# A minibinder for a Stenotrophomonas peptidase domain

The surface this binder covers is a patch of strands and loops, with an exposed strand edge, several hydrophobic side chains and a polar rim. It belongs to a Peptidase S24/S26A/S26B/S26C domain-containing protein from Stenotrophomonas. Every structure and outcome here is computed by prediction, and nothing about binding has been measured.

Target sequence: MEAVSLGDCSAGERTGASVAYVSVKDDLNAPALEAGDVLLVDLGVTRWGYDGVYVVDINGEPVVRFVQDRGGGRLYVYCLSLMDQGQSLPCEAVSILAAAKAVTKTRRIA

Starting binder, 68 residues: QAFPPSSFSLFLPDPGGELYELSLRPAGESKEEALRRLERQYREYAKRDPELAEKAYRIFRRVIDRMQ

Predicted starting complex, target first:
Amino acid sequence: MEAVSLGDCSAGERTGASVAYVSVKDDLNAPALEAGDVLLVDLGVTRWGYDGVYVVDINGEPVVRFVQDRGGGRLYVYCLSLMDQGQSLPCEAVSILAAAKAVTKTRRIA
Amino acid sequence: QAFPPSSFSLFLPDPGGELYELSLRPAGESKEEALRRLERQYREYAKRDPELAEKAYRIFRRVIDRMQ
Repeated sequence: MEAVSLGDCSAGERTGASVAYVSVKDDLNAPALEAGDVLLVDLGVTRWGYDGVYVVDINGEPVVRFVQDRGGGRLYVYCLSLMDQGQSLPCEAVSILAAAKAVTKTRRIA
Repeated sequence: QAFPPSSFSLFLPDPGGELYELSLRPAGESKEEALRRLERQYREYAKRDPELAEKAYRIFRRVIDRMQ
């Protein structure tokens, strides 16, 4: 079973060894991401490549945002809980620091 | 302008099973203090995984360099 059609990532390859974790500190992206959740991120990703969750740099502050293609070379950067309050920016204006690959949800017990 | 409070941390895997934190530490740090701490954290982690250390360093260095 082959992993990828592009020539060559195979299934089971342990690649993108630039893995790190980011603690979600607020509920701006609820319900997908809630305070206390932990994101697995790929630090090797420095450009947008697909609609998803990224760590982006906004005026020197790294933040977790959804980033979605708007066509025409523009990306929409938003918080899930505030989708209408996002920004449409030229893709070169969106500074990508990492891509989120997975989330570990946490549950309050107190 | 003061360096913004660090609410952002990266936790890098340590082969021994623990997580190694790199962070923009709490409010009150100057840009110079943040840079010194980043350099120390980088040197410490690079002994274990130099490639990942460099990627993490680049992220925080870019953030620090852009502080107003």

The binder's first strand pairs with the target's backbone at Y21, while its second helix runs from the target's S18 and L43 towards D57. Each round changes binder residues in the baseline, the best design so far, and is compared with it.

## The strands and the loop before them

Would you expect P13→Y + L24→F to destabilise the complex? P13, in strand 1, grazes the target's V19, and L24, in strand 2, rests on the target's P62. Yes, the complex is likely destabilised. The variant has no reliable placement on the target. Aromatic rings may be too bulky here, but neither change is tested alone.

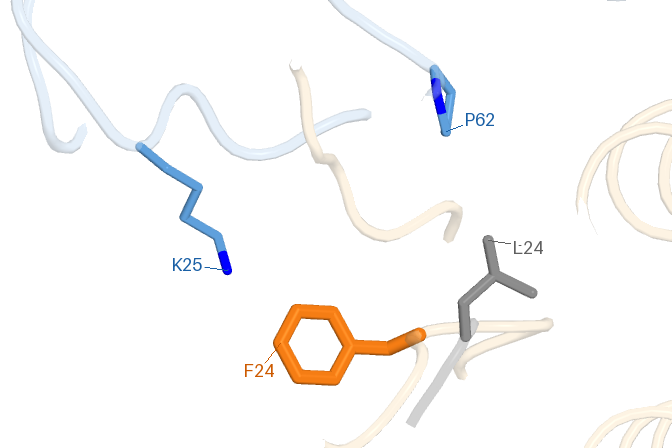
L24→F near the target's K25 and P62, with the variant laid onto the earlier pose (old side chain gray, new one orange, target residues blue). Here and below, any dashes link polar atoms that lie close in one sampled model; the description keeps to bonds found in a majority of the models.

What is the expected binding outcome of F8→W? This loop phenylalanine sits against the target's V22, V55 and P62. Probably diminished binding. No dependable pose emerges, which suggests that this hydrophobic patch accommodates a phenyl ring better than the larger indole.

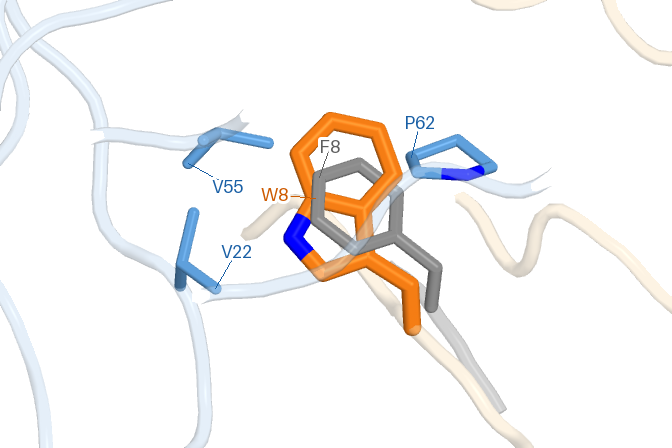
F8→W with the target's V22, V55 and P62.

## Helix 2 and the strand pairing

If the R66→L variant were made, would it lose grip? R66, in helix 2, forms a salt bridge with the target's D57 and leans on its G60. No, its predicted grip stays about the same, and the baseline stands. Leucine keeps the G60 contact without the salt bridge, while the binder's K55 leaves the target's S18. The charge pair seems dispensable, perhaps because water competes for it.

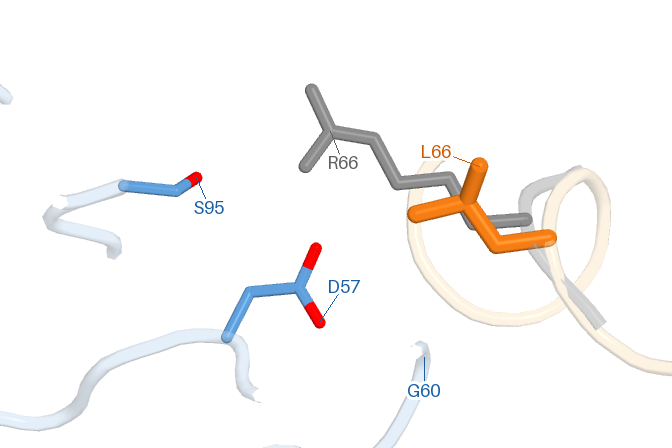
R66→L with the target's D57, G60 and S95.

Is predicted binding diminished in the F11→V variant? F11, in strand 1, lies against the target's Y21, and their backbones are hydrogen-bonded. No, it is essentially undiminished, and F11 stays. Valine keeps the backbone bond, though neither it nor the binder's L19 packs against Y21. In helix 2, I59 gains the target's P62, while R62 loses the target's S95 and V63 its G60. Strand pairing, which valine suits, probably matters more than the ring.

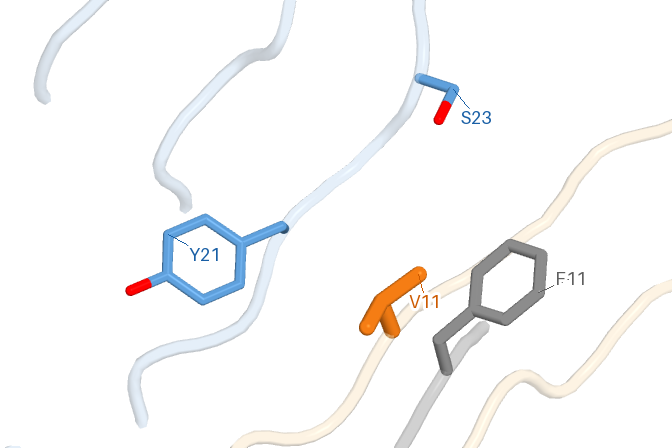
F11→V with the target's Y21 and S23.

Would you expect L52→V to destabilise the complex? L52, in helix 2, touches the target's S18 and L43. No, stability likely stays much the same, so the baseline is kept. The shorter valine reaches only S18, and the binder's I59, R62 and V63 shift contacts as they do with F11→V. Other binder residues cover the target's L43, which may cushion the loss.

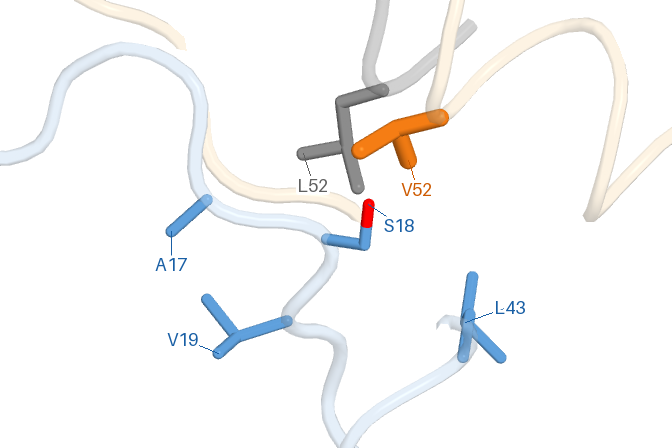
L52→V with the target's A17, S18, V19 and L43.

What is the expected binding outcome of R66→F, which replaces the arginine that pairs with the target's D57 and touches its G60? Probably unchanged binding, and R66 remains. The ring lies against the target's N59 and G60. With arginine, leucine and phenylalanine faring alike, this position appears permissive.

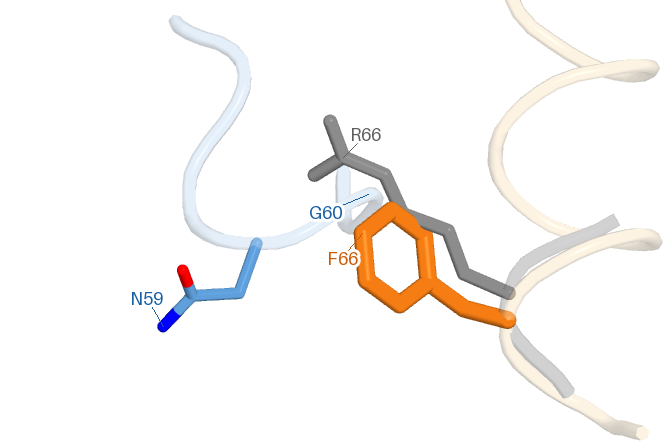
R66→F with the target's N59 and G60, the old binder laid onto the new pose.

If the L12→F + L19→I + L52→N variant were made, would it lose grip? L12, in strand 1, brushes the target's A20 and L43; L19, in strand 2, meets its Y21; and L52 meets its S18 and L43. Yes, its predicted grip loosens. The variant cannot be placed with confidence. A polar asparagine beside the target's L43 is one possible cause, but crowding or altered packing from the strand changes could equally contribute.

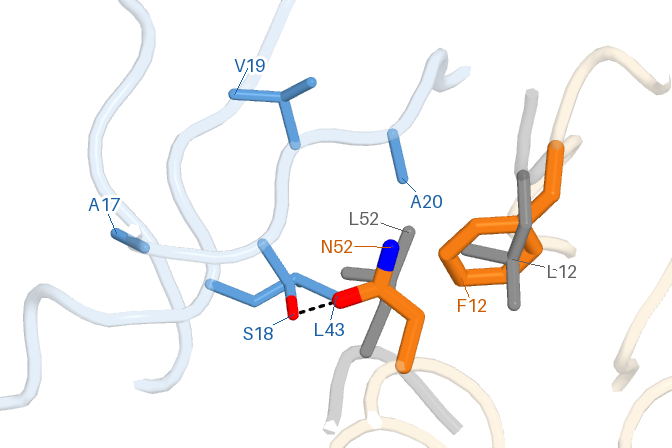
L52→N and L12→F with the target's A17, S18, V19, A20 and L43.

## The outlying loops and helix 1

Is predicted binding diminished in the Q1→N + A2→P + P5→S variant? All three positions lie in the N-terminal loop and make no lasting target contact. No, it is about the same, and the changes are set aside. The new residues also stay clear of the target, consistent with the neutral result.

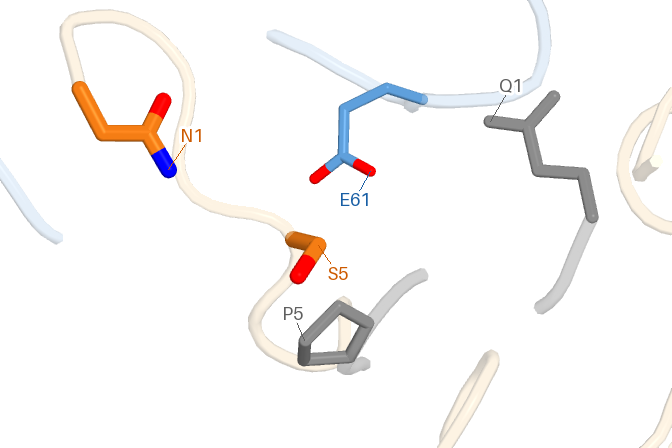
Q1→N and P5→S with the target's E61, the old binder laid onto the new pose.

Would you expect P26→E to destabilise the complex? P26 sits in the loop after strand 2, out of steady contact with the target. No, the complex is likely stabilised by a wide margin, and this variant becomes the baseline. E26 does not engage the target either, but the binder's V63 gains the target's D57 and L97, while the binder's R62 loses its hydrogen bond to the target's S95. Removing proline's backbone constraint may let the binder settle differently, although the contacts alone do not explain so large a gain.

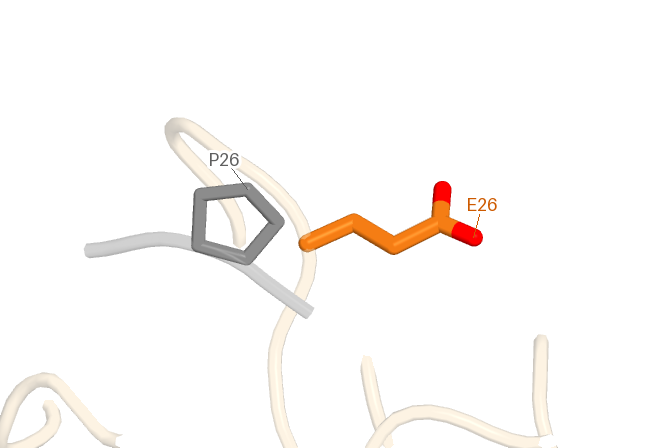
P26→E, with the old binder laid onto the new pose and no target residue close enough to draw.

What is the expected binding outcome of E44→R, a charge reversal in helix 1 at a residue with no persistent target contact? Probably diminished binding, so E44 stays. Arginine makes no steady contact either, leaving the interface with no explanation to offer. The reversal might upset charge interactions within the binder.

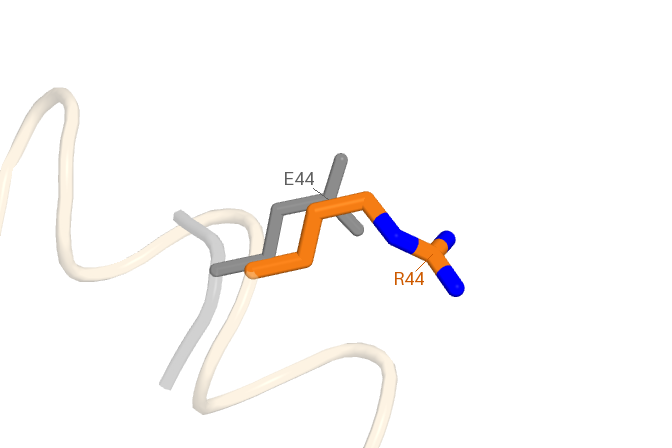
E44→R, with no target residue near enough to show.

If the Q1→N + F3→P variant were made, would it lose grip? Neither N-terminal residue touches the target consistently. No, its predicted grip tightens, and both changes enter the baseline. The new residues remain off the target, yet the binder's R62 regains its hydrogen bond to the target's S95. Proline may restrict a floppy tail, but the link to helix 2 is unclear and neither change is isolated.

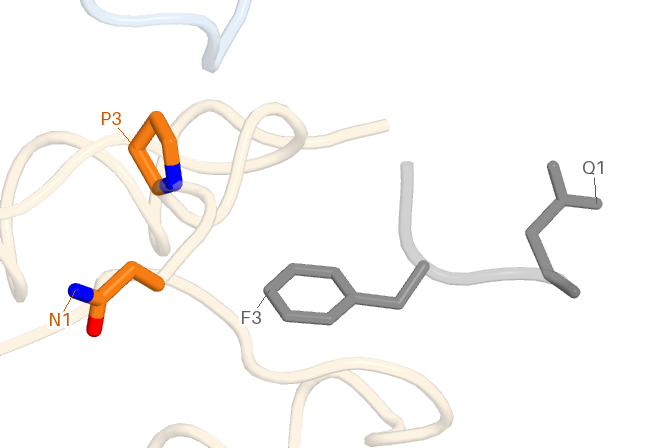
Q1→N and F3→P, with the old binder laid onto the new pose and no target residue within drawing range.

## The hydrophobic face and its rim

Is predicted binding diminished in the P4→D + F8→Y + F11→I variant? P4 lies free of the target, F8 contacts the target's V22, V55 and P62, and F11 pairs with its Y21. Yes, it is sharply diminished, and the baseline holds. No trustworthy pose is found. Since valine is tolerated at position 11, suspicion falls more on tyrosine's hydroxyl entering a hydrophobic patch, though any of the three could contribute.

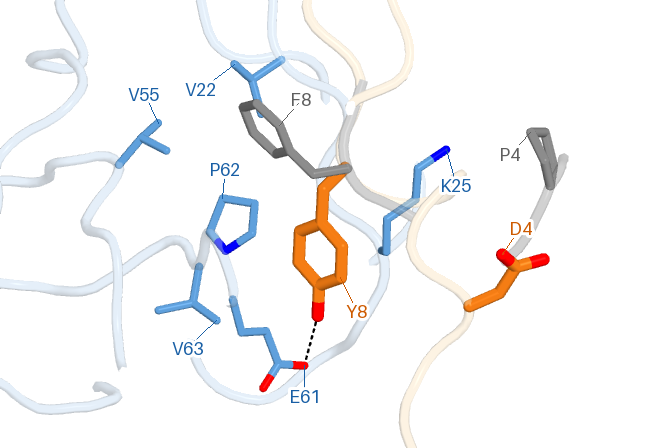
F8→Y and P4→D with the target's V22, K25, V55, E61, P62 and V63.

Would you expect E18→K + D49→N + K55→L to destabilise the complex? E18, in strand 2, has no regular target contact, and loop residue D49 skims the target's A17. K55, in helix 2, now hydrogen-bonds to the target's S18 and packs against both S18 and L43. No, the complex is likely stabilised, and all three changes are carried forward. K18 and N49 make no steady contact, while L55 keeps the packing without the hydrogen bond. Leucine plausibly suits the target's L43 better than a charged lysine does, but the gain belongs to the combination.

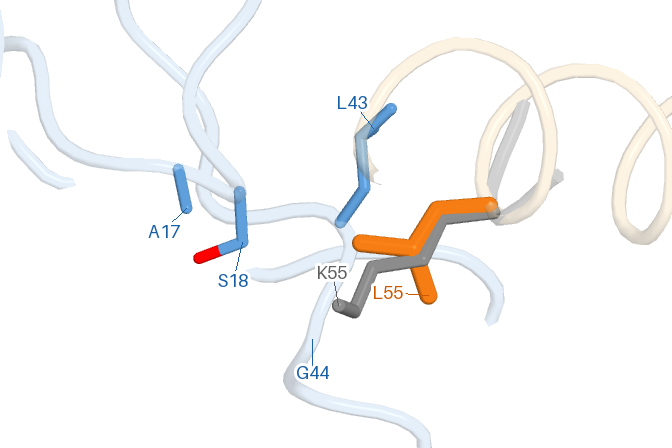
K55→L with the target's A17, S18, L43 and G44.

What is the expected binding outcome of F8→Y + L55→F + R62→K? F8 covers the target's V22, V55 and P62, and L55 its S18 and L43. R62, in helix 2, now hydrogen-bonds to the target's S95 and I96 backbone and lies along its L97. Probably much diminished binding, so none is kept. The pose becomes uncertain. Lysine offers fewer hydrogen-bonding options than arginine, and both new rings could crowd the interface, so the cause cannot be singled out.

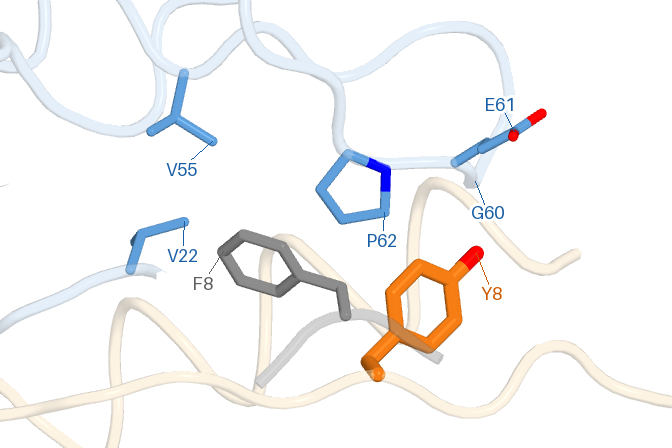
F8→Y with the target's V22, V55, G60, E61 and P62, the variant laid onto the earlier pose.

If the F8→Y + S9→Y + R62→V variant were made, would it lose grip? F8 and R62 hold the contacts just described, and S9, in strand 1, lightly touches the target's Y21 and V22. Yes, its predicted grip loosens greatly, and the baseline is unchanged. Again there is no convincing pose. Valine cannot make arginine's side-chain hydrogen bonds, and Y9 adds bulk by the strand pairing. F8→Y recurs in these large losses, which implicates it without isolating it.

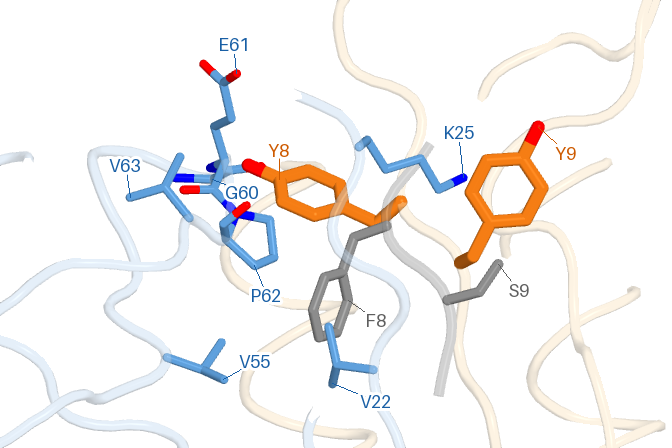
F8→Y and S9→Y with the target's V22, K25, V55, G60, E61, P62 and V63, the variant laid onto the earlier pose.

Is predicted binding diminished in the L24→A + V63→I variant? L24 rests on the target's P62, and V63, in helix 2, fits against its G60, P62 and L97. Yes, it is greatly diminished, and both changes are dropped. A24 falls out of contact, I63 retains only P62, and the binder's R62 loses its bond to the target's I96 backbone. Alanine may leave a gap while isoleucine nudges the helix away, though their effects cannot be separated.

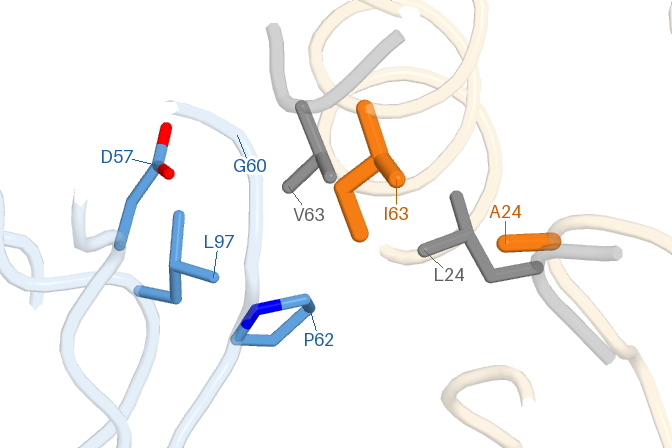
V63→I and L24→A with the target's D57, G60, P62 and L97.

## What this target wants from a binder

The best design carries Q1→N + F3→P + E18→K + P26→E + D49→N + K55→L. Its predicted binding is far better than the starting design's, and its interface is modelled with confidence.

Final binder sequence: NAPPPSSFSLFLPDPGGKLYELSLREAGESKEEALRRLERQYREYAKRNPELAELAYRIFRRVIDRMQ

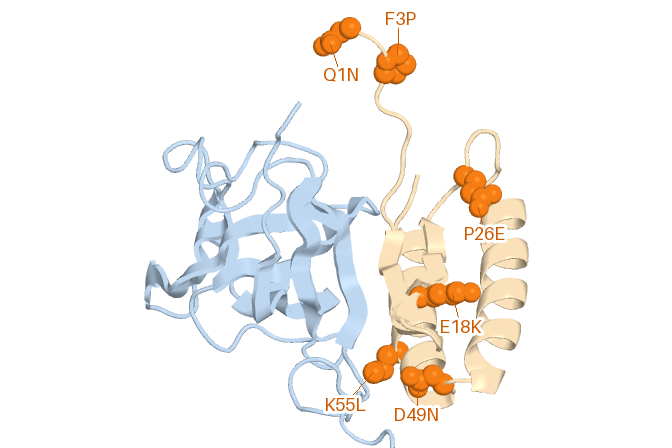
The whole final complex, with the target pale blue, the binder pale orange and side chains that differ from the start as orange spheres.

The predictions favor a strand paired with the target's Y21 through binder position 11, where phenylalanine or valine serves, flanked by closely fitted hydrophobic side chains. The binder's F8 covers the target's V22, V55 and P62, while its L24 and V63 also meet P62. Its L10, L52, L55 and I59 gather around the target's L43. At the rim, the binder's R62 bonds to the target's S95 and I96 backbone, whereas position 66 accepts charged or hydrophobic residues.

Away from the interface, the predictions favor glutamate over proline at binder position 26 and over arginine at 44. They argue against tryptophan at position 8 and, less directly because other changes come along, against tyrosine there, resizing L24 or V63, and replacing R62.